# Side chains at the interface of a minibinder and a MoaD/ThiS family protein

Target, a MoaD/ThiS family protein from a Planctomycetaceae bacterium: MPELLNLSSAITLQSKGSNCFEVIMVSVFIPPVLRTLSGGVRHVEIDAATVRDVVESLETQFPGMKQRLCEGDMLRPGINVAIGSRICGRALHEPIPDESEVHFLPAVAGG

Starting design, a minibinder of 69 residues: PSLLVEFDGDDIEVYYITPDGRLVYLRVKRNTSRDEIREQFKRRFFESLGLEYSSEFDSVLEELFRRLQ

Computed backbone of the complex, before any changes:
Amino acid sequence: MPELLNLSSAITLQSKGSNCFEVIMVSVFIPPVLRTLSGGVRHVEIDAATVRDVVESLETQFPGMKQRLCEGDMLRPGINVAIGSRICGRALHEPIPDESEVHFLPAVAGG
Amino acid sequence: PSLLVEFDGDDIEVYYITPDGRLVYLRVKRNTSRDEIREQFKRRFFESLGLEYSSEFDSVLEELFRRLQ
């Protein structure tokens, strides 16, 4: 029925909130210390809006990664996340802009 | 500030971290010439930190090359 097709299209347009999902691909760089778990993979493209999404996706792709990165509802002490050039600390709720680079870094200062 | 250089197979990964929490990241191959490393690091350095860091760049680059010896 043409009216049903139009209604489906109109529902999609009228339900813009439910269809506001955007594919946000970010480049996640796996540090060398974790590459045993990734089988040597150095970076992946992930559909993620927050650091939590990144961690969950890494765990799905590479079992054990979340345990290595997280303690409770935060990154482990001694691990920071950087989004582009901005180091954001240990928070998992930190939002990630489109096409960003995400790095997990040791928090230990080097000379 | 912190400079970390990691070797992984044929890759050299460079992390420069400023005291105010900004990251400059560069990955190059082991066979990358010194001149090419300088140009790539310069590009990433100034994209991340801006022109006010010009004098800092020279000292960081010198330290990077010392670690790559």

The site on the target included strand residues F29, H43, A82, I87, E101, H103, L105 and P106, helical P32 and R35, and loop residues R42, G84 and S85. The binder met it with three strands and a helix, and its third strand made backbone hydrogen bonds to target S85 and I87.

All structures and effects on binding came from computer modelling, and none was measured. Each mutant was compared with the parent, meaning the best design up to that point.

## The helix and the arginine patch

The first mutant changed S to N at position 48 of the binder's helix, where serine only grazed target S85. Predicted affinity was essentially unchanged, and the parent stayed. N48 rested against S85 and hydrogen bonded to its backbone, while binder E6 lost touch with target P32.

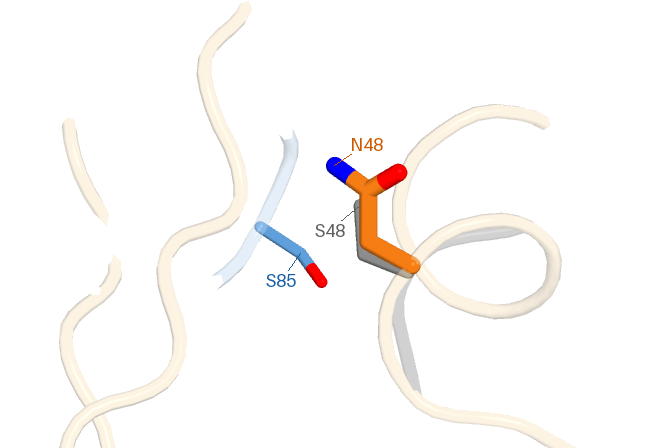
S to N at position 48 beside target S85, with the old side chain gray (overlaid on the new pose), the new one orange and target residues blue. Only one of the repeated predictions is pictured each time, with dashes for its possible hydrogen bonds; the text counts only contacts that most of the models share.

On the third strand, R to E at position 27 replaced an arginine that hardly reached target R42 and H43. This mutant was predicted to bind better and became the parent. E27 formed a salt bridge with R42 and a hydrogen bond with H43, although binder D8 gave up its own bridge to R42. Turning a like charge into an opposite one probably accounted for the gain.

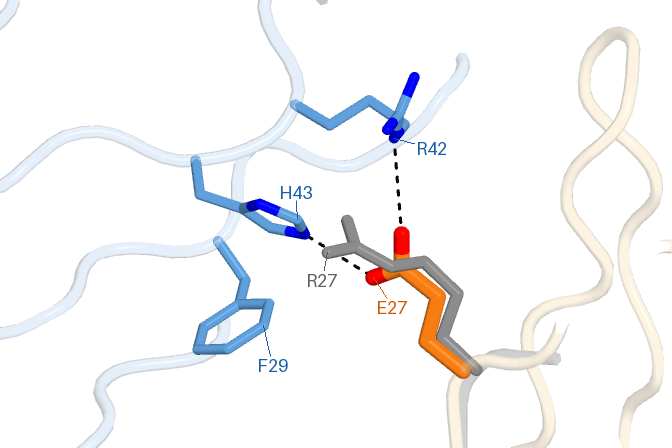
R to E at position 27, with target F29, R42 and H43.

E to D at position 13, on the second strand, shortened a side chain that formed a salt bridge with target R35. Predicted affinity increased, and D13 was carried forward alongside E27. The aspartate bridged both R35 and R42 and lay against target P32, and binder D8 regained R42. The shorter acid apparently placed its charge where both arginines could share it.

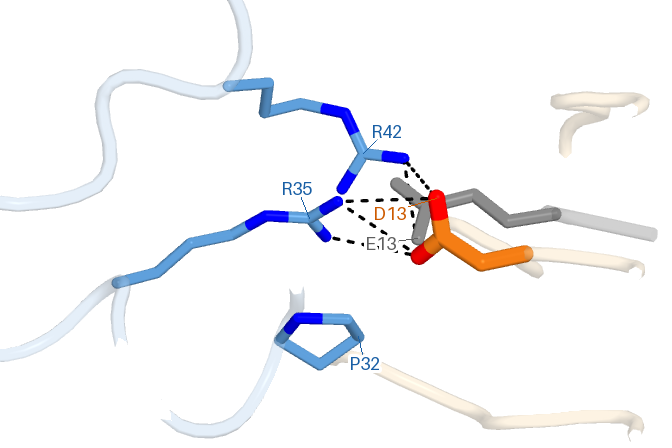
E to D at position 13, with target P32, R35 and R42.

## The third strand and the N-terminus

Binder Y25 lay against target F29 and H103. Changing Y to V at position 25 was disfavored by the calculation. Valine kept H103 but missed F29, and the salt bridges rearranged, with binder D8 losing both arginines while D11 and E27 picked up target R35. A small branched side chain probably could not span the surface that the ring had covered.

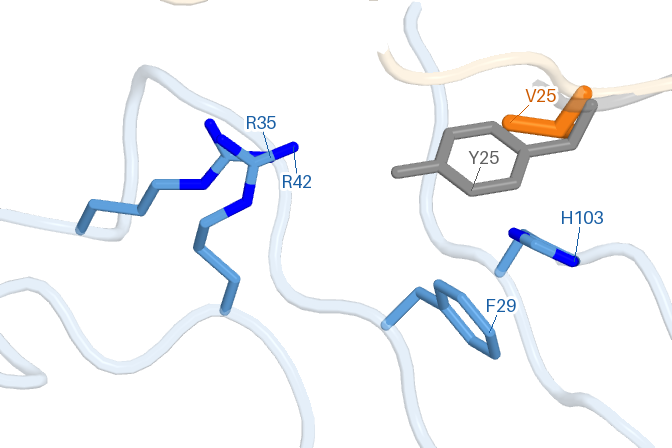
Y to V at position 25, with target F29, R35, R42 and H103.

L to Y at position 23 altered a residue nestled among target A82, S85, I87 and H103, with a backbone hydrogen bond to S85. The mutant was predicted to bind far worse. Tyrosine kept that bond, but lost I87, reached target G84 and R86, and hydrogen bonded to the G84 backbone. Accommodating the hydroxyl may have drawn the side chain out of its nonpolar seat.

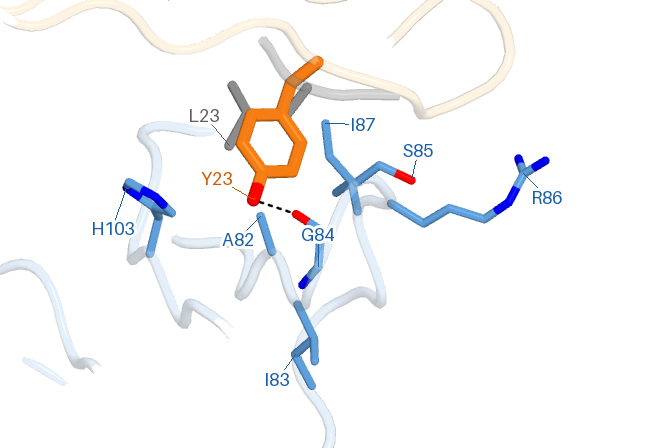
L to Y at position 23, with target A82, G84, S85, R86, I87 and H103.

At the binder's N-terminus, P to Y at position 1 replaced a residue with no lasting target contact. Predicted affinity decreased. Tyrosine found no steady partner either, so the contacts did not explain the result.

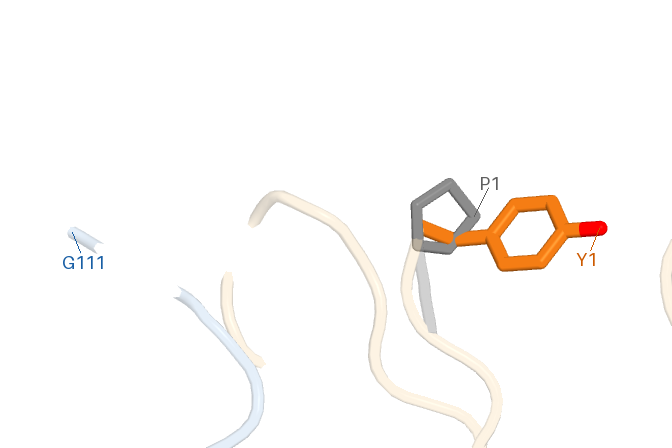
P to Y at position 1, with target G111.

One mutant combined E to Q at position 6, R to I at position 22, Y to F at position 25 and R to K at position 44. In the parent, E6 touched target P32, R22 hydrogen bonded to S85, Y25 covered F29 and H103, and R44, on the helix, paired with E101. The calculation disfavored the combination. Q6 and F25 preserved the packing, but I22 only brushed the target, K44 had no stable partner, and binder S48 lost a hydrogen bond to the S85 backbone. The missing polar contacts may have mattered, but no single substitution could be blamed.

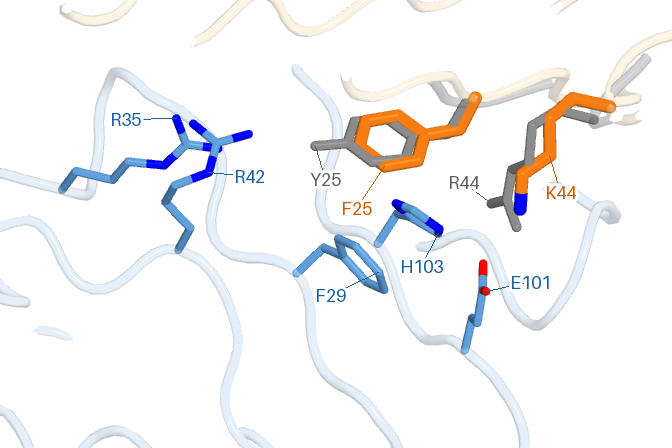
Y to F at position 25 and R to K at position 44, with target F29, E101 and H103.

Binder S2, on the first strand, rested on target V108. With S to D at position 2, predicted binding stayed about level. Aspartate scarcely reached V108, suggesting that this peripheral contact contributed little.

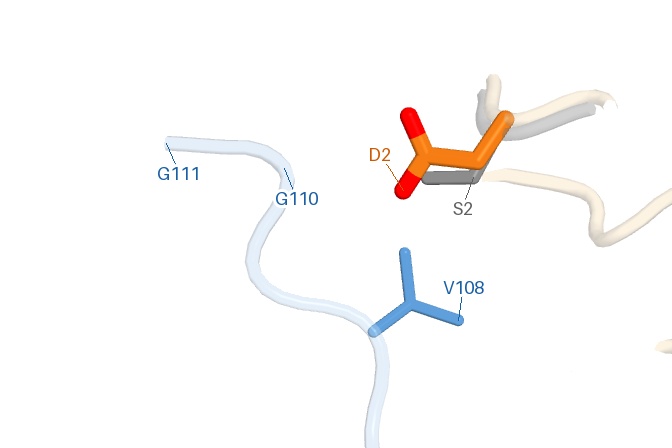
S to D at position 2, with target V108, G110 and G111.

G to L at position 21 added a side chain to a residue whose backbone hydrogen bonded to that of target I87. The calculation showed no real preference, and glycine stayed. L21 kept the bond, which needs no particular side chain, but added no packing. Binder R22 lost a hydrogen bond to target S85.

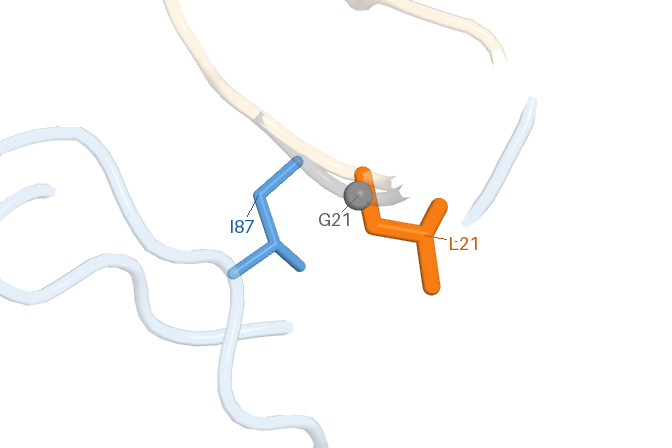
G to L at position 21, with target I87.

Y to D at position 25 exchanged the ring lying on target F29 and H103 for a short acid. Predicted affinity fell sharply. D25 touched and hydrogen bonded to H103 but left F29, and the binder also lost the D8 bridge to target R42 and the G21 bond to target I87. As with valine, lost aromatic packing was a likely cause, perhaps compounded by the cost of shielding a charge from water.

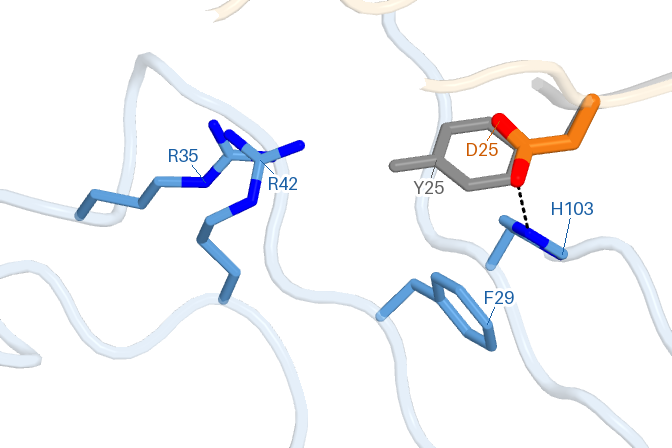
Y to D at position 25, with target F29, R35, R42 and H103.

## The charged contacts and the central packing

Binder D13 touched target P32 and bridged R35 and R42. Substituting D to W at position 13 was strongly disfavored by the calculation. Tryptophan pressed against target I30, P31 and both arginines but could form no salt bridge, and binder L23 slipped off target I87. The added surface apparently could not replace the charge, and its bulk may have disturbed the neighboring strand.

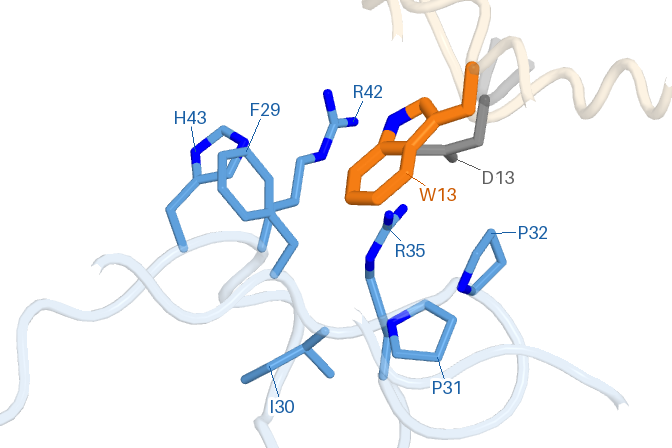
D to W at position 13, with target I30, P31, P32, R35 and R42.

R to E at position 44 reversed the charge of the helix residue paired with target E101. The mutant was predicted to bind about as well as the parent, which was retained. E44 made no steady target contact, so the salt bridge seemed dispensable.

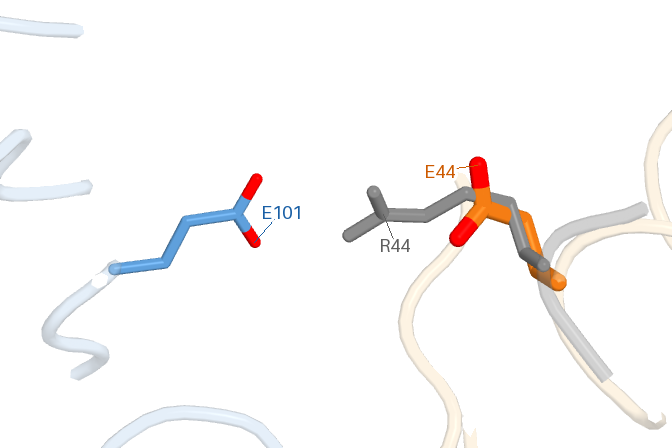
R to E at position 44, with target E101.

L to A at position 23 trimmed the side chain seated among target A82, S85, I87 and H103. Predicted affinity dropped. Alanine kept the backbone bond to S85 but packed only against I87, while binder Y15 gained contact with H103. The methyl group probably left the site underfilled.

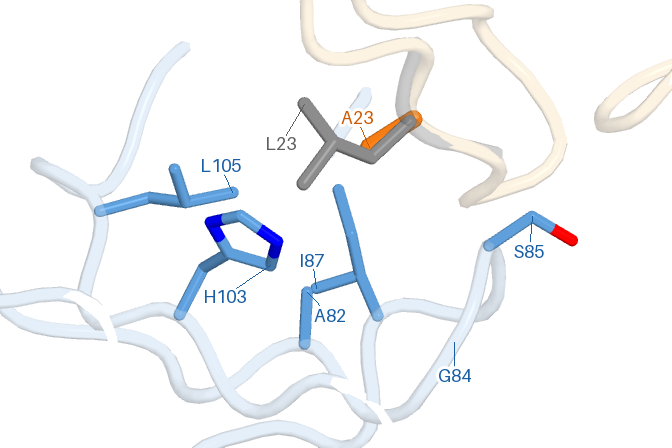
L to A at position 23, with target A82, S85, I87, H103 and L105.

R to N at position 44 put a neutral amide in place of the partner of target E101. This mutant was predicted to bind worse. N44 had no lasting contact, and binder D8, I17 and G21 lost interactions with target R42, L105 and I87, respectively. Since glutamate had broken the same bridge without a predicted cost, these distant changes may have mattered more, though their cause was unclear.

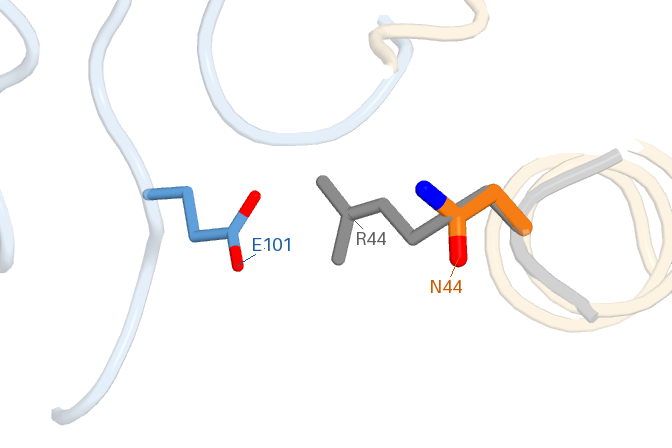
R to N at position 44, with target E101.

## Across the binder's sheet

Another mutant joined P to F at position 1, L to F at position 23, Y to N at position 25 and E to Q at position 27. P1 had no steady contact, L23 sat among target A82, S85, I87 and H103, Y25 covered F29 and H103, and E27 engaged R42 and H43. Predicted affinity decreased greatly. F1 remained unengaged, and F23 kept leucine's contacts and added target L105. N25 hydrogen bonded to H103 but lost F29, which Q27 now touched, and target R42 lost its bridges to binder positions 8, 13 and 27. Losing the ring at 25 and the charge at 27 were plausible causes, though this mutant could not separate them.

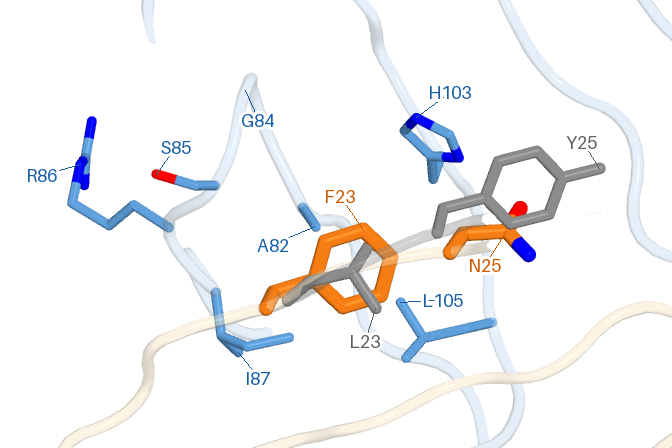
L to F at position 23 and Y to N at position 25, with target A82, S85, I87, H103 and L105.

D to E at position 13 came together with I to L at position 17, G to A at position 21 and S to G at position 48. Beforehand, D13 engaged target P32, R35 and R42, I17 touched I87 and L105, and G21 and S48 hydrogen bonded to the backbone at I87 and S85, respectively. The mutant was predicted to bind much worse. E13 bridged both arginines but left P32, L17 traded L105 for target A109, and both hydrogen bonds disappeared. Glutamate at 13 had already been disfavored relative to aspartate, but the other substitutions may have added to the loss.

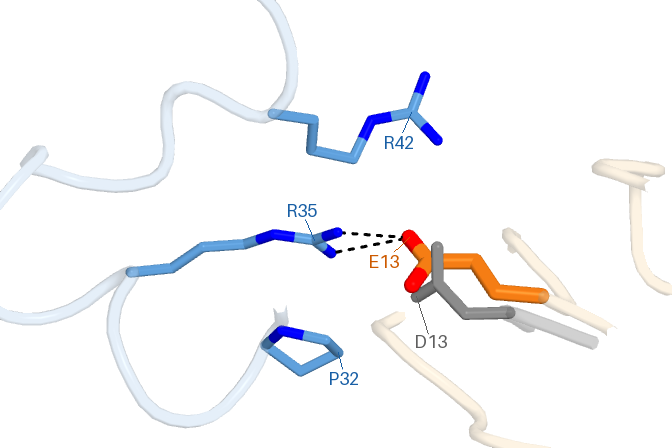
D to E at position 13, with target P32, R35 and R42.

A further mutant carried L to M at position 4, E to V at position 6, D to Y at position 11 and E to R at position 39. L4 and E6, on the first strand, touched target P106 and P32, D11 on the second bridged R42, and helical E39 had no steady contact. The calculation favored this mutant, and all four substitutions passed into the parent. M4 and V6 kept the proline contacts, Y11 lay against R42 without a salt bridge, and R39 stayed unengaged. Several hydrogen bonds elsewhere were lost. Valine may have suited proline's nonpolar ring, and tyrosine the flat face of arginine, but none of the four was tested alone.

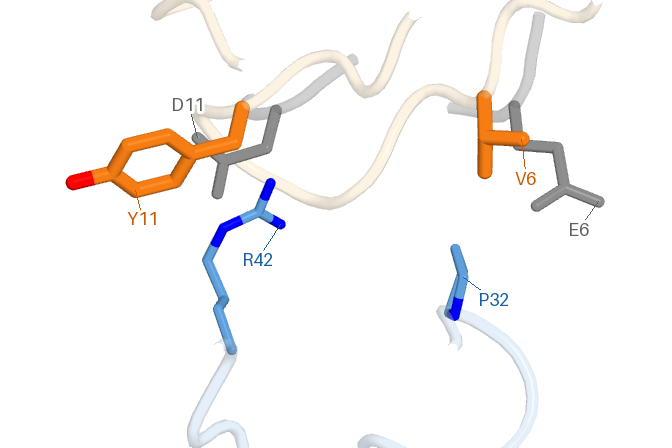
D to Y at position 11 and E to V at position 6, with target P32 and R42.

In this parent, D13 still bridged target R35 and R42. D to P at position 13 lowered predicted affinity. Proline touched target P32 but made neither bridge, and binder D8 also lost R42, although E27 gained R35. The missing charge was again a likely cause, and proline, lacking a backbone NH, generally fits strands poorly.

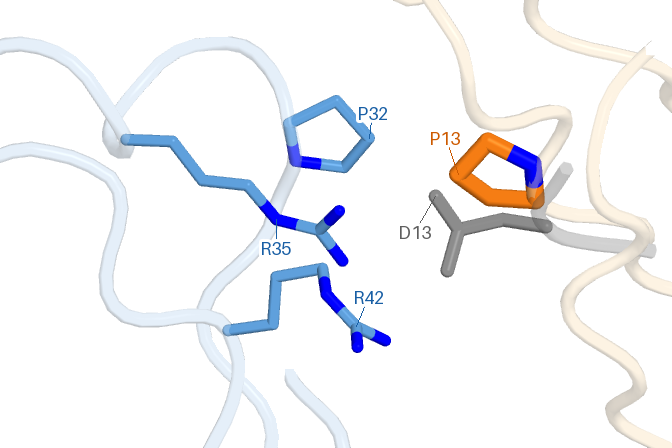
D to P at position 13, with target P32, R35 and R42.

Binder L23 now contacted target A82, S85, I87, H103 and L105. L to F at position 23 left predicted affinity about the same, and leucine stayed. Phenylalanine kept all these contacts and the backbone bond to S85. A ring could apparently fit here, which pointed to the hydroxyl as tyrosine's difficulty, although the two were tested on different parents.

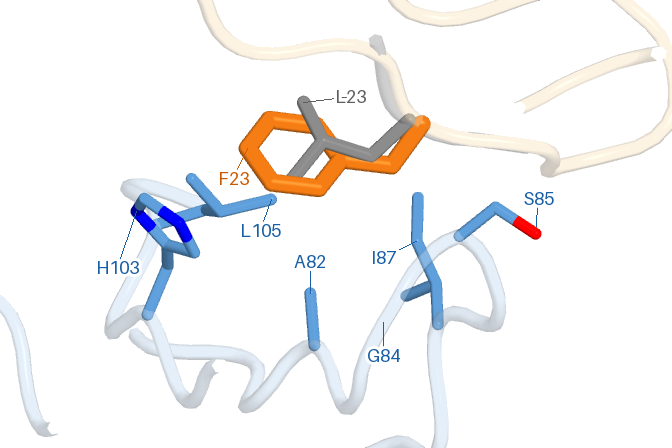
L to F at position 23, with target A82, S85, I87, H103 and L105.

## The whole interface

The best design carried M4, V6, Y11, D13, E27 and R39. It was predicted to bind far better than the start, and its interface was modelled with confidence.

Final design: PSLMVVFDGDYIDVYYITPDGRLVYLEVKRNTSRDEIRRQFKRRFFESLGLEYSSEFDSVLEELFRRLQ

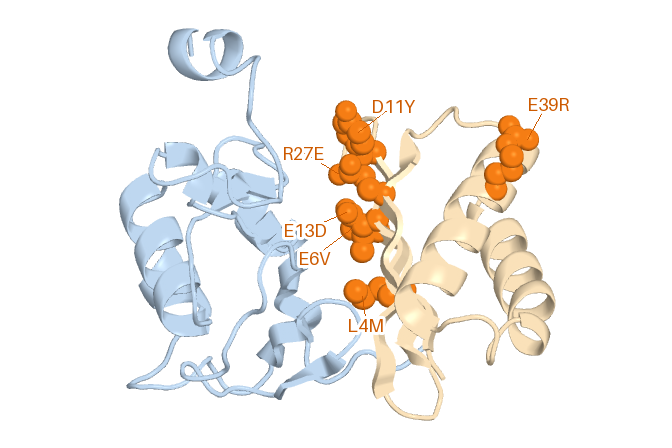
The final complex, with the target pale blue, the binder pale orange and side chains that differ from the start as orange spheres.

For this target, the predictions favored acids facing R35 and R42: aspartate at binder position 13 and glutamate at 27, alongside the untested D8. They favored a sizeable nonpolar side chain at 23, leucine or phenylalanine, with its backbone paired to target S85, and an aromatic ring at 25 spanning target F29 and H103. M4 and V6 on the target's prolines and Y11 on R42 were favored only as a group with R39.

The calculation argued against arginine at binder position 27, tryptophan or proline at 13, alanine or tyrosine at 23, and small or charged replacements at 25. Positions 2, 21 and 48 each tolerated the substitution tried alone, while 44 gave mixed results. Extra hydrogen bonds did not make up for lost packing at 23 or 25, so the predictions favored preserving that packing while matching the charge of the two arginines.